Substitutions at the interface of an antibody Fv and a YlxR domain-containing protein

The target is a YlxR domain-containing protein from Cyanophyceae: MTKKNYRRCVSCGLIAPKNHFCRVVRNFPDHKITLDQGMGRSAYICPNSECIAIAKKKKRLGRALRTMVSAEIYEELKTRC

The starting antibody Fv is: VH: EVQLVQSGAEVKKPGESLKISCKGSGYNFSHTSVGWVRQMPGKGLEWMGIIYLFVSVIRYSPSFQGQVTISADKSITTAYLQWSSLKASDTAMYYCARRSPLEYELAFDLWGQGTLVTVSS VL: DIVMTQTPLSSPVTLGQPASISCRSSQSLLDEFGDTKLSWLQQRPGQPPRLLIYEASNRASGVPDRFSGSGAGTDFTLKISRVEAEDVGVYYCMQSFQENITFGGGTKVEIK

In silico complex, binder last:
Amino acid sequence: MTKKNYRRCVSCGLIAPKNHFCRVVRNFPDHKITLDQGMGRSAYICPNSECIAIAKKKKRLGRALRTMVSAEIYEELKTRC
Amino acid sequence: EVQLVQSGAEVKKPGESLKISCKGSGYNFSHTSVGWVRQMPGKGLEWMGIIYLFVSVIRYSPSFQGQVTISADKSITTAYLQWSSLKASDTAMYYCARRSPLEYELAFDLWGQGTLVTVSS
Amino acid sequence: DIVMTQTPLSSPVTLGQPASISCRSSQSLLDEFGDTKLSWLQQRPGQPPRLLIYEASNRASGVPDRFSGSGAGTDFTLKISRVEAEDVGVYYCMQSFQENITFGGGTKVEIK
Repeated sequence: MTKKNYRRCVSCGLIAPKNHFCRVVRNFPDHKITLDQGMGRSAYICPNSECIAIAKKKKRLGRALRTMVSAEIYEELKTRC
Repeated sequence: EVQLVQSGAEVKKPGESLKISCKGSGYNFSHTSVGWVRQMPGKGLEWMGIIYLFVSVIRYSPSFQGQVTISADKSITTAYLQWSSLKASDTAMYYCARRSPLEYELAFDLWGQGTLVTVSS
Repeated sequence: DIVMTQTPLSSPVTLGQPASISCRSSQSLLDEFGDTKLSWLQQRPGQPPRLLIYEASNRASGVPDRFSGSGAGTDFTLKISRVEAEDVGVYYCMQSFQENITFGGGTKVEIK
């Protein structure tokens, strides 16, 4: 059974409807990183401080998006906890 | 002092309901997950399901879907495992275990002492 | 589901001698971030399981250095370099690669 609107948290591995997560977008074509809005390669993460902390420590958003993700993005994610 | 403390042993008859508890202390309970594991007498470990406390999502093993209910009360840092109608085959040791996105990279790093459930007529 | 196969089922060992436990998964446990989603648990007689090794090779806090984990992909090994009396118990591998977590069948380590 395929769950079309389901995504996986890069940190805890939870698979749930995409509205459970913050969406981190590497925008096409400028590769600017935005949260929840934009068009391009995306990664999903729970709005949970431990999920955000391990993603920062292990650089999981950058690895998932195949681009550098700045400390400021991780700080903005923390405001969603 | 970081610990999971489970409710005491239970002796039940088939058809009775049961709710056992797992209380976490000494850490931020709501930022973690609690899994439940069954161990039948003389047997290995079986994963039953998990509650992701930070999003209040529950996931069951296919083998246990519809057989038990997992829940939690974050205000008292307690997770629960519940049967509506026990069977003799539910006789087992039941463990709760913490999984943290940050600590030990999602391993089950903290385990309760276990709750022995005996179901016999 | 990922099947986890442990060998041997029982490992009687003389005190001070090494023990080696094998775990094989039916598919790779290497995730897209390069992390290996395999853990080892110890269950002493009458006690709950205890985390020994996470991410295939990292010792959990308080675990003696006589315990070591190795392996990659589908083949994993737990070694005890010099077995002590307190190491008696059952050892389980566990995968957390999938949401549906599965355990190996266990390996009993005992003193002969």

The target site joins a patch around C12, L14 and I15 to a helical surface bearing E50, A53, I54 and the basic K57, K58, R60 and R63. Initially CDR-H2 covers C12 and L14, CDR-H3 lies along E50 to K58, and CDR-L1 faces R60 and R63. Numbering is sequential along each chain. All structures and outcomes here are computed predictions, and none is measured in an assay.

The first candidate, heavy-chain V57I + light-chain E99Q, scores above the start and becomes the working design. The longer isoleucine in CDR-H2 keeps target L14 and reaches H20. The glutamine in CDR-L3 retains a hydrogen bond to the target I15 backbone and now also packs against that residue, while heavy-chain E105 gains a salt bridge to target R60. Either substitution could account for the gain.

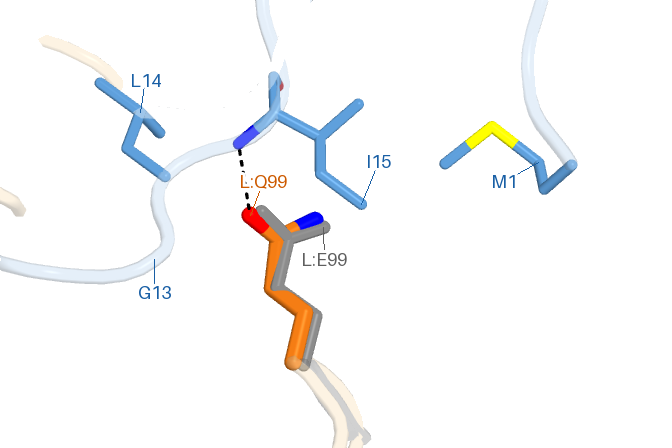
Light-chain E99Q, with the old side chain gray, the new one orange, and target residues including L14 and I15 blue. The close-ups each come from a single predicted structure, whose polar contacts are dashed; the discussion ignores those that don't recur across predictions.

With light-chain E32D+F33Y, predicted affinity is lower, and the pair is dropped. In CDR-L1, either acid only grazes target R63, while the tyrosine keeps V10, R60 and R63 but loses A64. Despite new salt bridges elsewhere, CDR-H3 loses packing on target C12 and I54, so reduced nonpolar contact may be the cost.

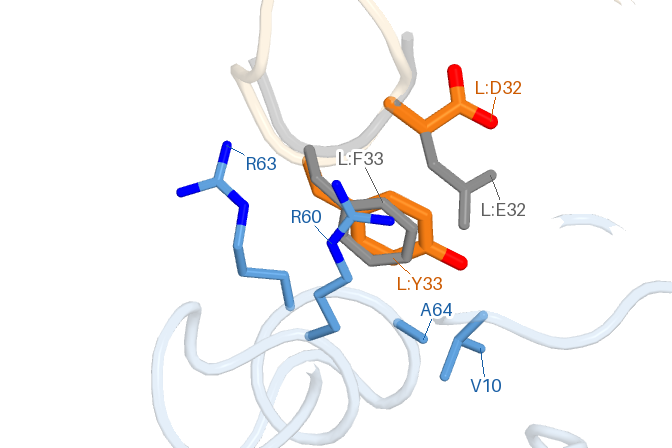
Light-chain E32D+F33Y beside target V10, R60, R63 and A64.

Heavy-chain F54W+L106G makes the modelled interaction stronger and is carried forward. The tryptophan in CDR-H2 covers target C12, C46 and N48, though no longer C51. The glycine gives up target C12, and nearby heavy-chain L102 gains a backbone hydrogen bond to target E50. The larger ring may fit better, or glycine may let CDR-H3 settle.

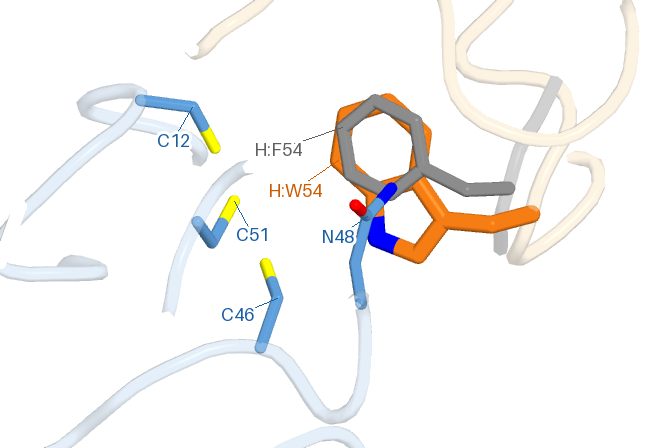
Heavy-chain F54W among target C12, C46, N48 and C51.

Heavy-chain P101I+L102Y scores level with the working design and is not adopted. In CDR-H3, the isoleucine meets target C12, E50 and C51 as proline does, and the tyrosine extends leucine's reach to K57. Heavy-chain H31 and S100 lose contact with target E50, perhaps cancelling the benefit.

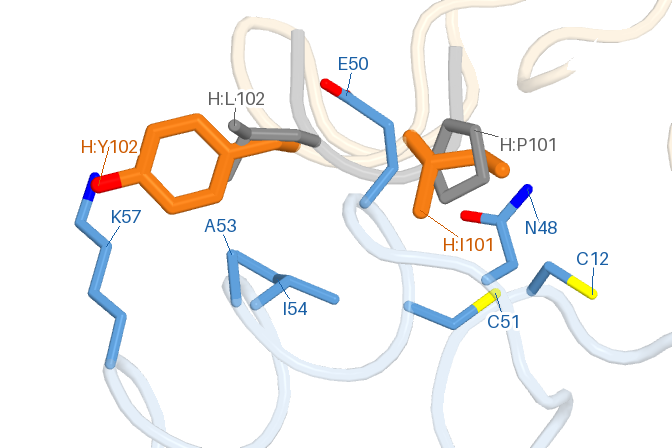
Heavy-chain P101I+L102Y against target C12, E50, I54 and K57.

Heavy-chain T32S+P101I+L102Y+F108V is superior by the score, and all four are kept. The tyrosine again reaches target K57, here without E50. The difference from the previous candidate is T32S+F108V, yet the serine only brushes target N48 and position 108 makes no lasting contact. These smaller side chains may help the loops seat, but the contacts do not show how.

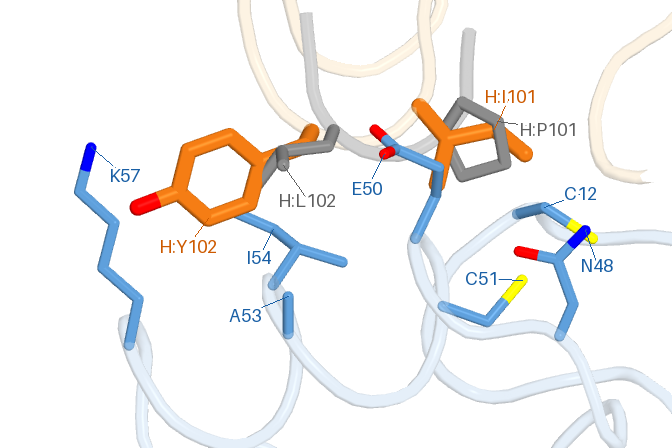
Heavy-chain P101I+L102Y with target C12, C51, A53, I54 and K57.

Heavy-chain R99L+E105P leaves predicted affinity about unchanged and is set aside. Position 99 of CDR-H3 stays off the target. The proline trades a salt bridge with target K58 for packing on I54, while light-chain E55 and D31 pair with target K58 and R60 respectively, plausibly compensating.

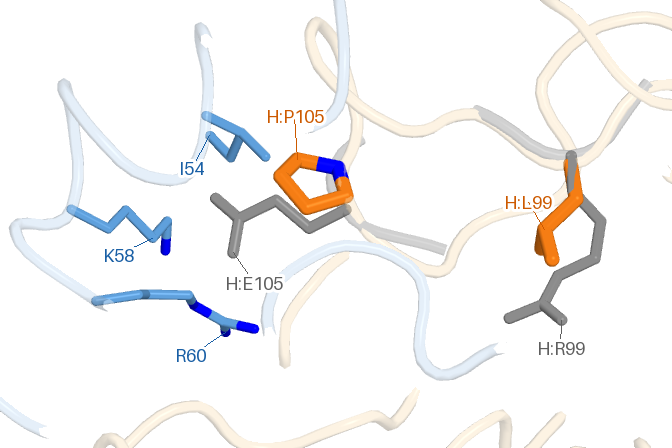
Heavy-chain R99L+E105P with target I54, K58 and R60.

Heavy-chain H31K + light-chain F97L scores about the same, so the working design stands. In CDR-H1, the lysine keeps a backbone hydrogen bond to target N48 but sheds histidine's packing and its bonds to S49. The leucine in CDR-L3 loses a backbone bond to target R8. A new salt bridge from light-chain D31 to target R60 may offset these losses.

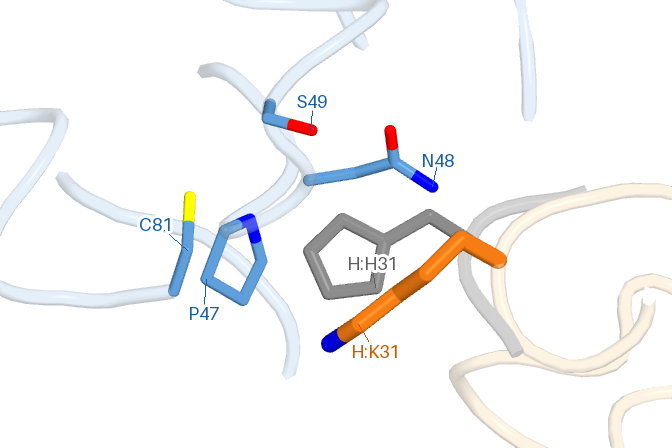
Heavy-chain H31K near target N48, S49 and C81.

With heavy-chain H31K+V34M + light-chain L30V, the modelled interaction holds steady, and nothing is adopted. The lysine behaves as before, and the bridge to target R60 recurs. The other two positions, in CDR-H1 and CDR-L1, have no persistent target contact before or after.

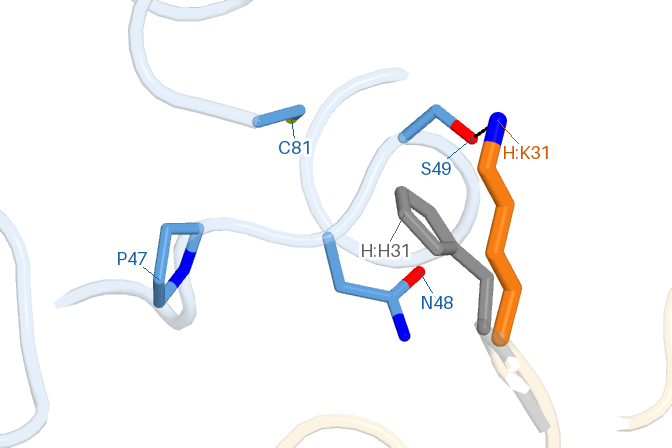
Heavy-chain H31K beside target P47, N48 and S49.

Heavy-chain I101L+E105K + light-chain D31K+G34R scores far below the working design and is discarded. No reliable pose emerges, so new contacts cannot be read. Three of the substitutions put positive charge at positions facing target K58, R60 and R63, which makes repulsion a likely cause.

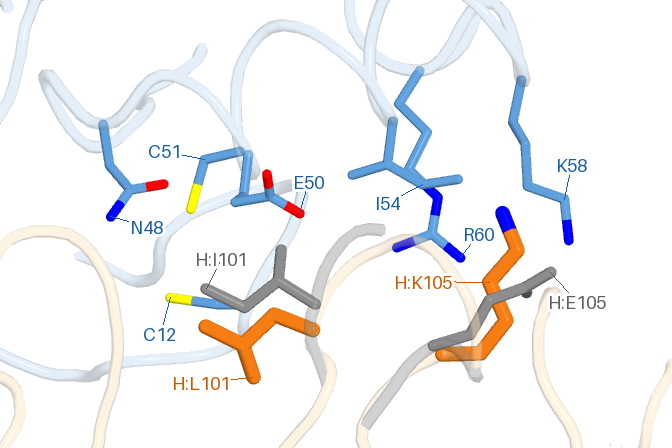
Heavy-chain I101L+E105K, overlaid on the working design's pose, with target C12, E50, K58 and R60.

Heavy-chain I101Y + light-chain Q99S is inferior by the score and is dropped. The tyrosine adds a backbone hydrogen bond to target E50 but loses C51. The short serine loses glutamine's hold on target L14 and I15. Either loss could matter.

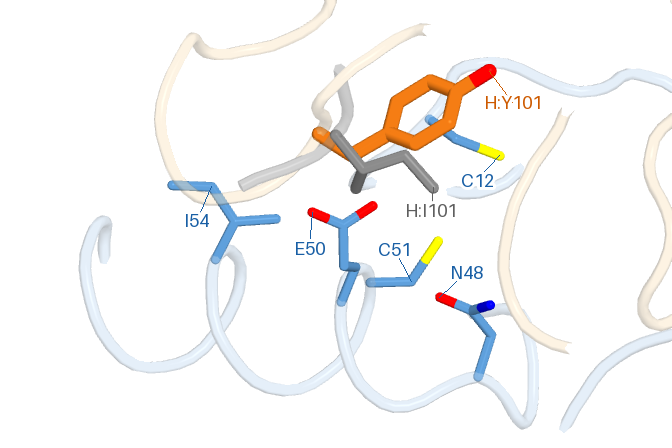
Heavy-chain I101Y against target C12, E50 and C51.

For heavy-chain H31K+S33I + light-chain N100S, predicted affinity is higher, and this becomes the working design. The isoleucine in CDR-H1 just reaches target C12, which the old serine does not, and light-chain position 100 stays off the target. Light-chain D31 again bridges to target R60. Since earlier candidates with H31K are neutral, S33I or N100S probably contributes.

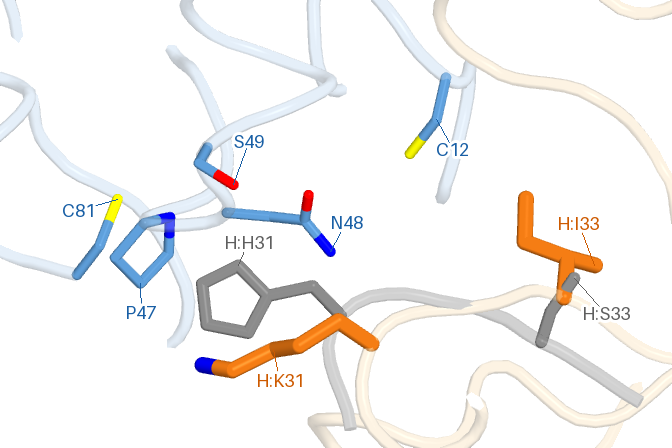
Heavy-chain H31K+S33I with target C12, N48 and S49.

Heavy-chain I33W+Y52Q + light-chain D31Y makes the modelled interaction much weaker and is rejected. The tryptophan lies on target C12 and L14, while the glutamine in CDR-H2 keeps only L14 of that pair. Heavy-chain K31 and W54 lose target N48, suggesting displaced loops. The light-chain tyrosine exchanges the salt bridge with target R60 for a hydrogen bond to R8.

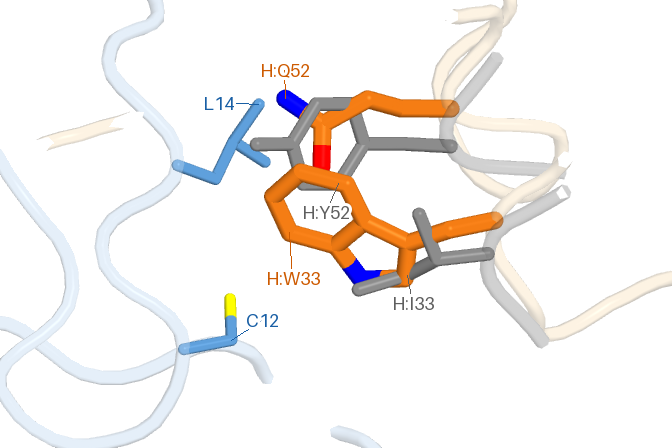
Heavy-chain I33W+Y52Q over target C12 and L14.

Heavy-chain Y52N + light-chain F97L is far inferior by the score and is not kept. The antibody cannot be placed with confidence. Because F97L is tolerated in an earlier candidate, suspicion falls on Y52N, which replaces the ring covering target C12 and L14 with a small polar amide.

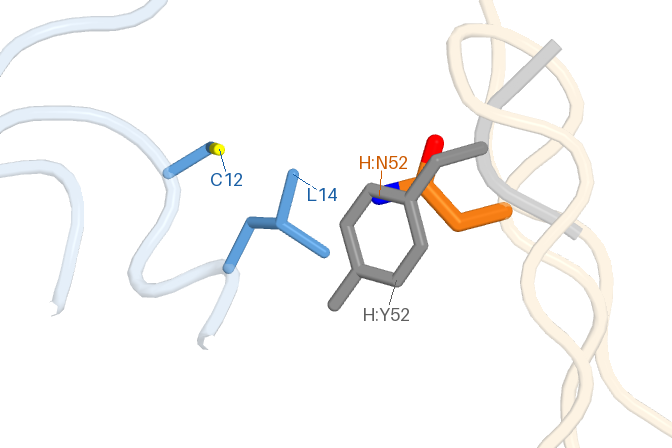
Heavy-chain Y52N with target C12 and L14.

Heavy-chain S30A+E105P + light-chain F97L roughly ties with the working design, which stays. Heavy-chain position 30 remains off the target, and light-chain position 97 still skims target R8. The proline keeps target I54 and gives up K58, which light-chain E55 again takes over.

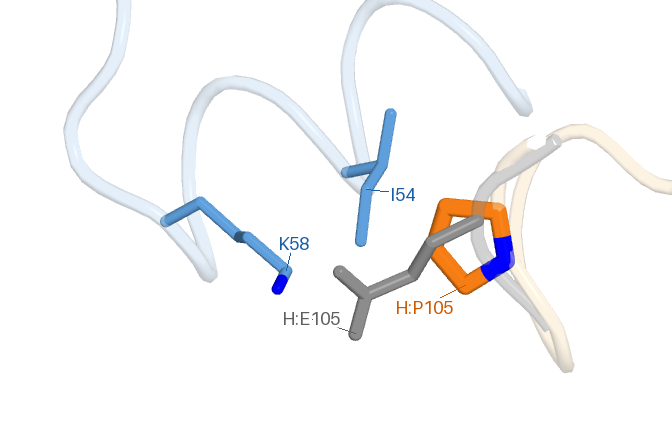
Heavy-chain E105P beside target I54 and K58.

With heavy-chain Y52A+W54Y+R59K+Y102R, predicted affinity is lower, and the set is dropped. Positions 54 and 59 keep their partners. The alanine loses target C12, and the arginine forms a salt bridge with E50 but leaves I54 and K57. The new charge pair apparently does not repay the lost aromatic packing.

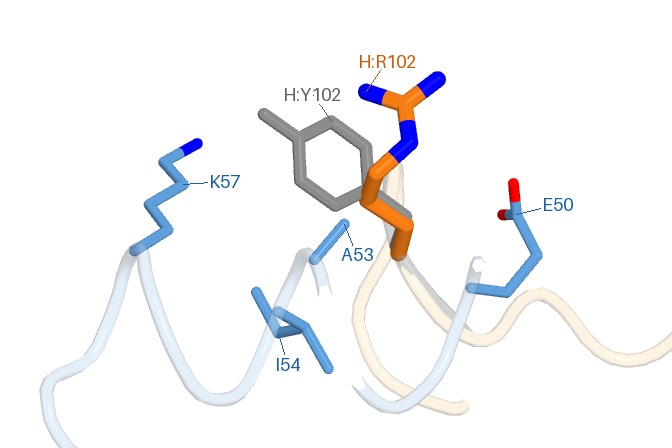
Heavy-chain Y102R along target E50, A53, I54 and K57.

Heavy-chain I33S+Y102V scores below the working design and is rejected. The serine gives up the light touch on target C12, and the valine retains E50 but falls short of A53, I54 and K57. Lost coverage of the helix is a plausible cause, though the two effects are not separated.

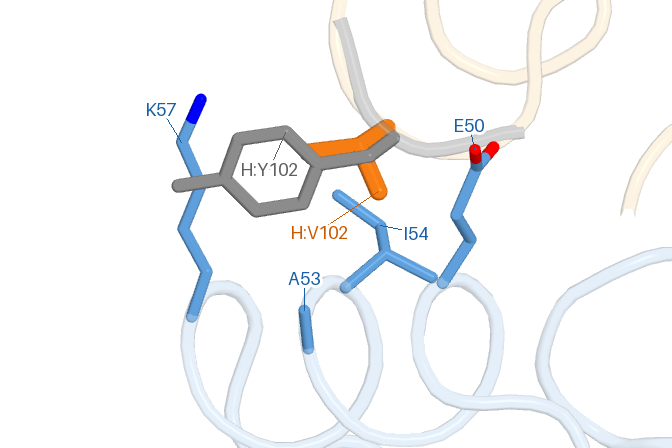
Heavy-chain Y102V along target E50, A53, I54 and K57.

For heavy-chain Y52N + light-chain F97V, predicted affinity is far lower, and neither is kept. Again no dependable pose is found. The repeat supports the inference that the ring on target C12 and L14 matters, although Y52N is never tried alone.

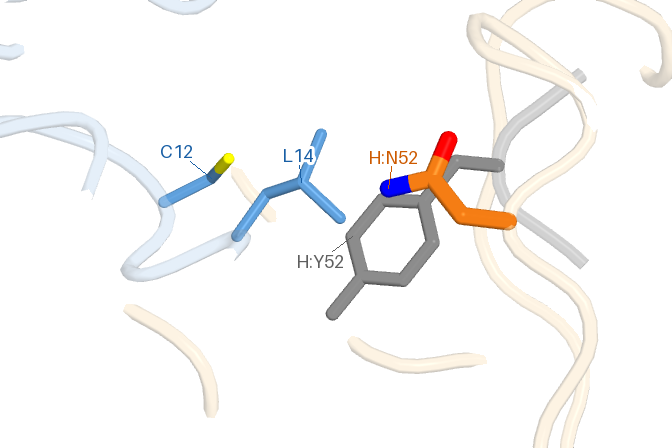
Heavy-chain Y52N beside target C12 and L14.

Heavy-chain E105D + light-chain Q99Y is about equal by the score and is not adopted. The shorter acid switches its salt bridge from target K58 to R60, which light-chain D31 releases, and light-chain E55 picks up target K58. The tyrosine loses target I15 with no evident net cost.

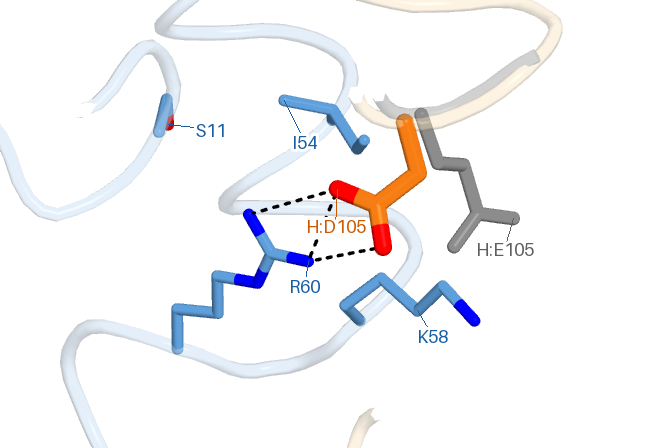
Heavy-chain E105D with target I54, K58 and R60.

The best design overall carries heavy-chain H31K+T32S+S33I+F54W+V57I+P101I+L102Y+L106G+F108V and light-chain E99Q+N100S. It scores far above the start, and its interface is predicted with confidence. Its sequence is: VH: EVQLVQSGAEVKKPGESLKISCKGSGYNFSKSIVGWVRQMPGKGLEWMGIIYLWVSIIRYSPSFQGQVTISADKSITTAYLQWSSLKASDTAMYYCARRSIYEYEGAVDLWGQGTLVTVSS VL: DIVMTQTPLSSPVTLGQPASISCRSSQSLLDEFGDTKLSWLQQRPGQPPRLLIYEASNRASGVPDRFSGSGAGTDFTLKISRVEAEDVGVYYCMQSFQQSITFGGGTKVEIK

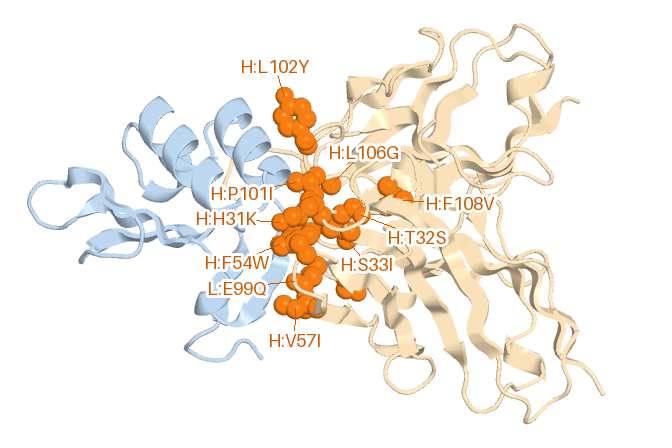
The whole final complex, with the target pale blue, the antibody pale orange and the substituted side chains as orange spheres.

The predictions favor nonpolar cover over target C12 and L14, supplied by heavy-chain Y52, an aromatic residue at 54 and isoleucine at 57. On the helix, they favor heavy-chain I101 against target E50 and C51, and a large side chain such as heavy-chain Y102 spanning target E50 to K57. Light-chain F33 supplies a ring against target V10, R60, R63 and A64, while heavy-chain R59 and the more replaceable light-chain Q99 hydrogen-bond to the target I15 backbone.

Opposite target K58 and R60, the predictions favor acids, here heavy-chain E105 and light-chain D31 and D35, although the exact pairing can shift. They disfavor added positive charge there, loss of the ring at heavy-chain 52, and a short or charged residue at heavy-chain 102. Because every candidate combines substitutions, these preferences for single positions remain inferences.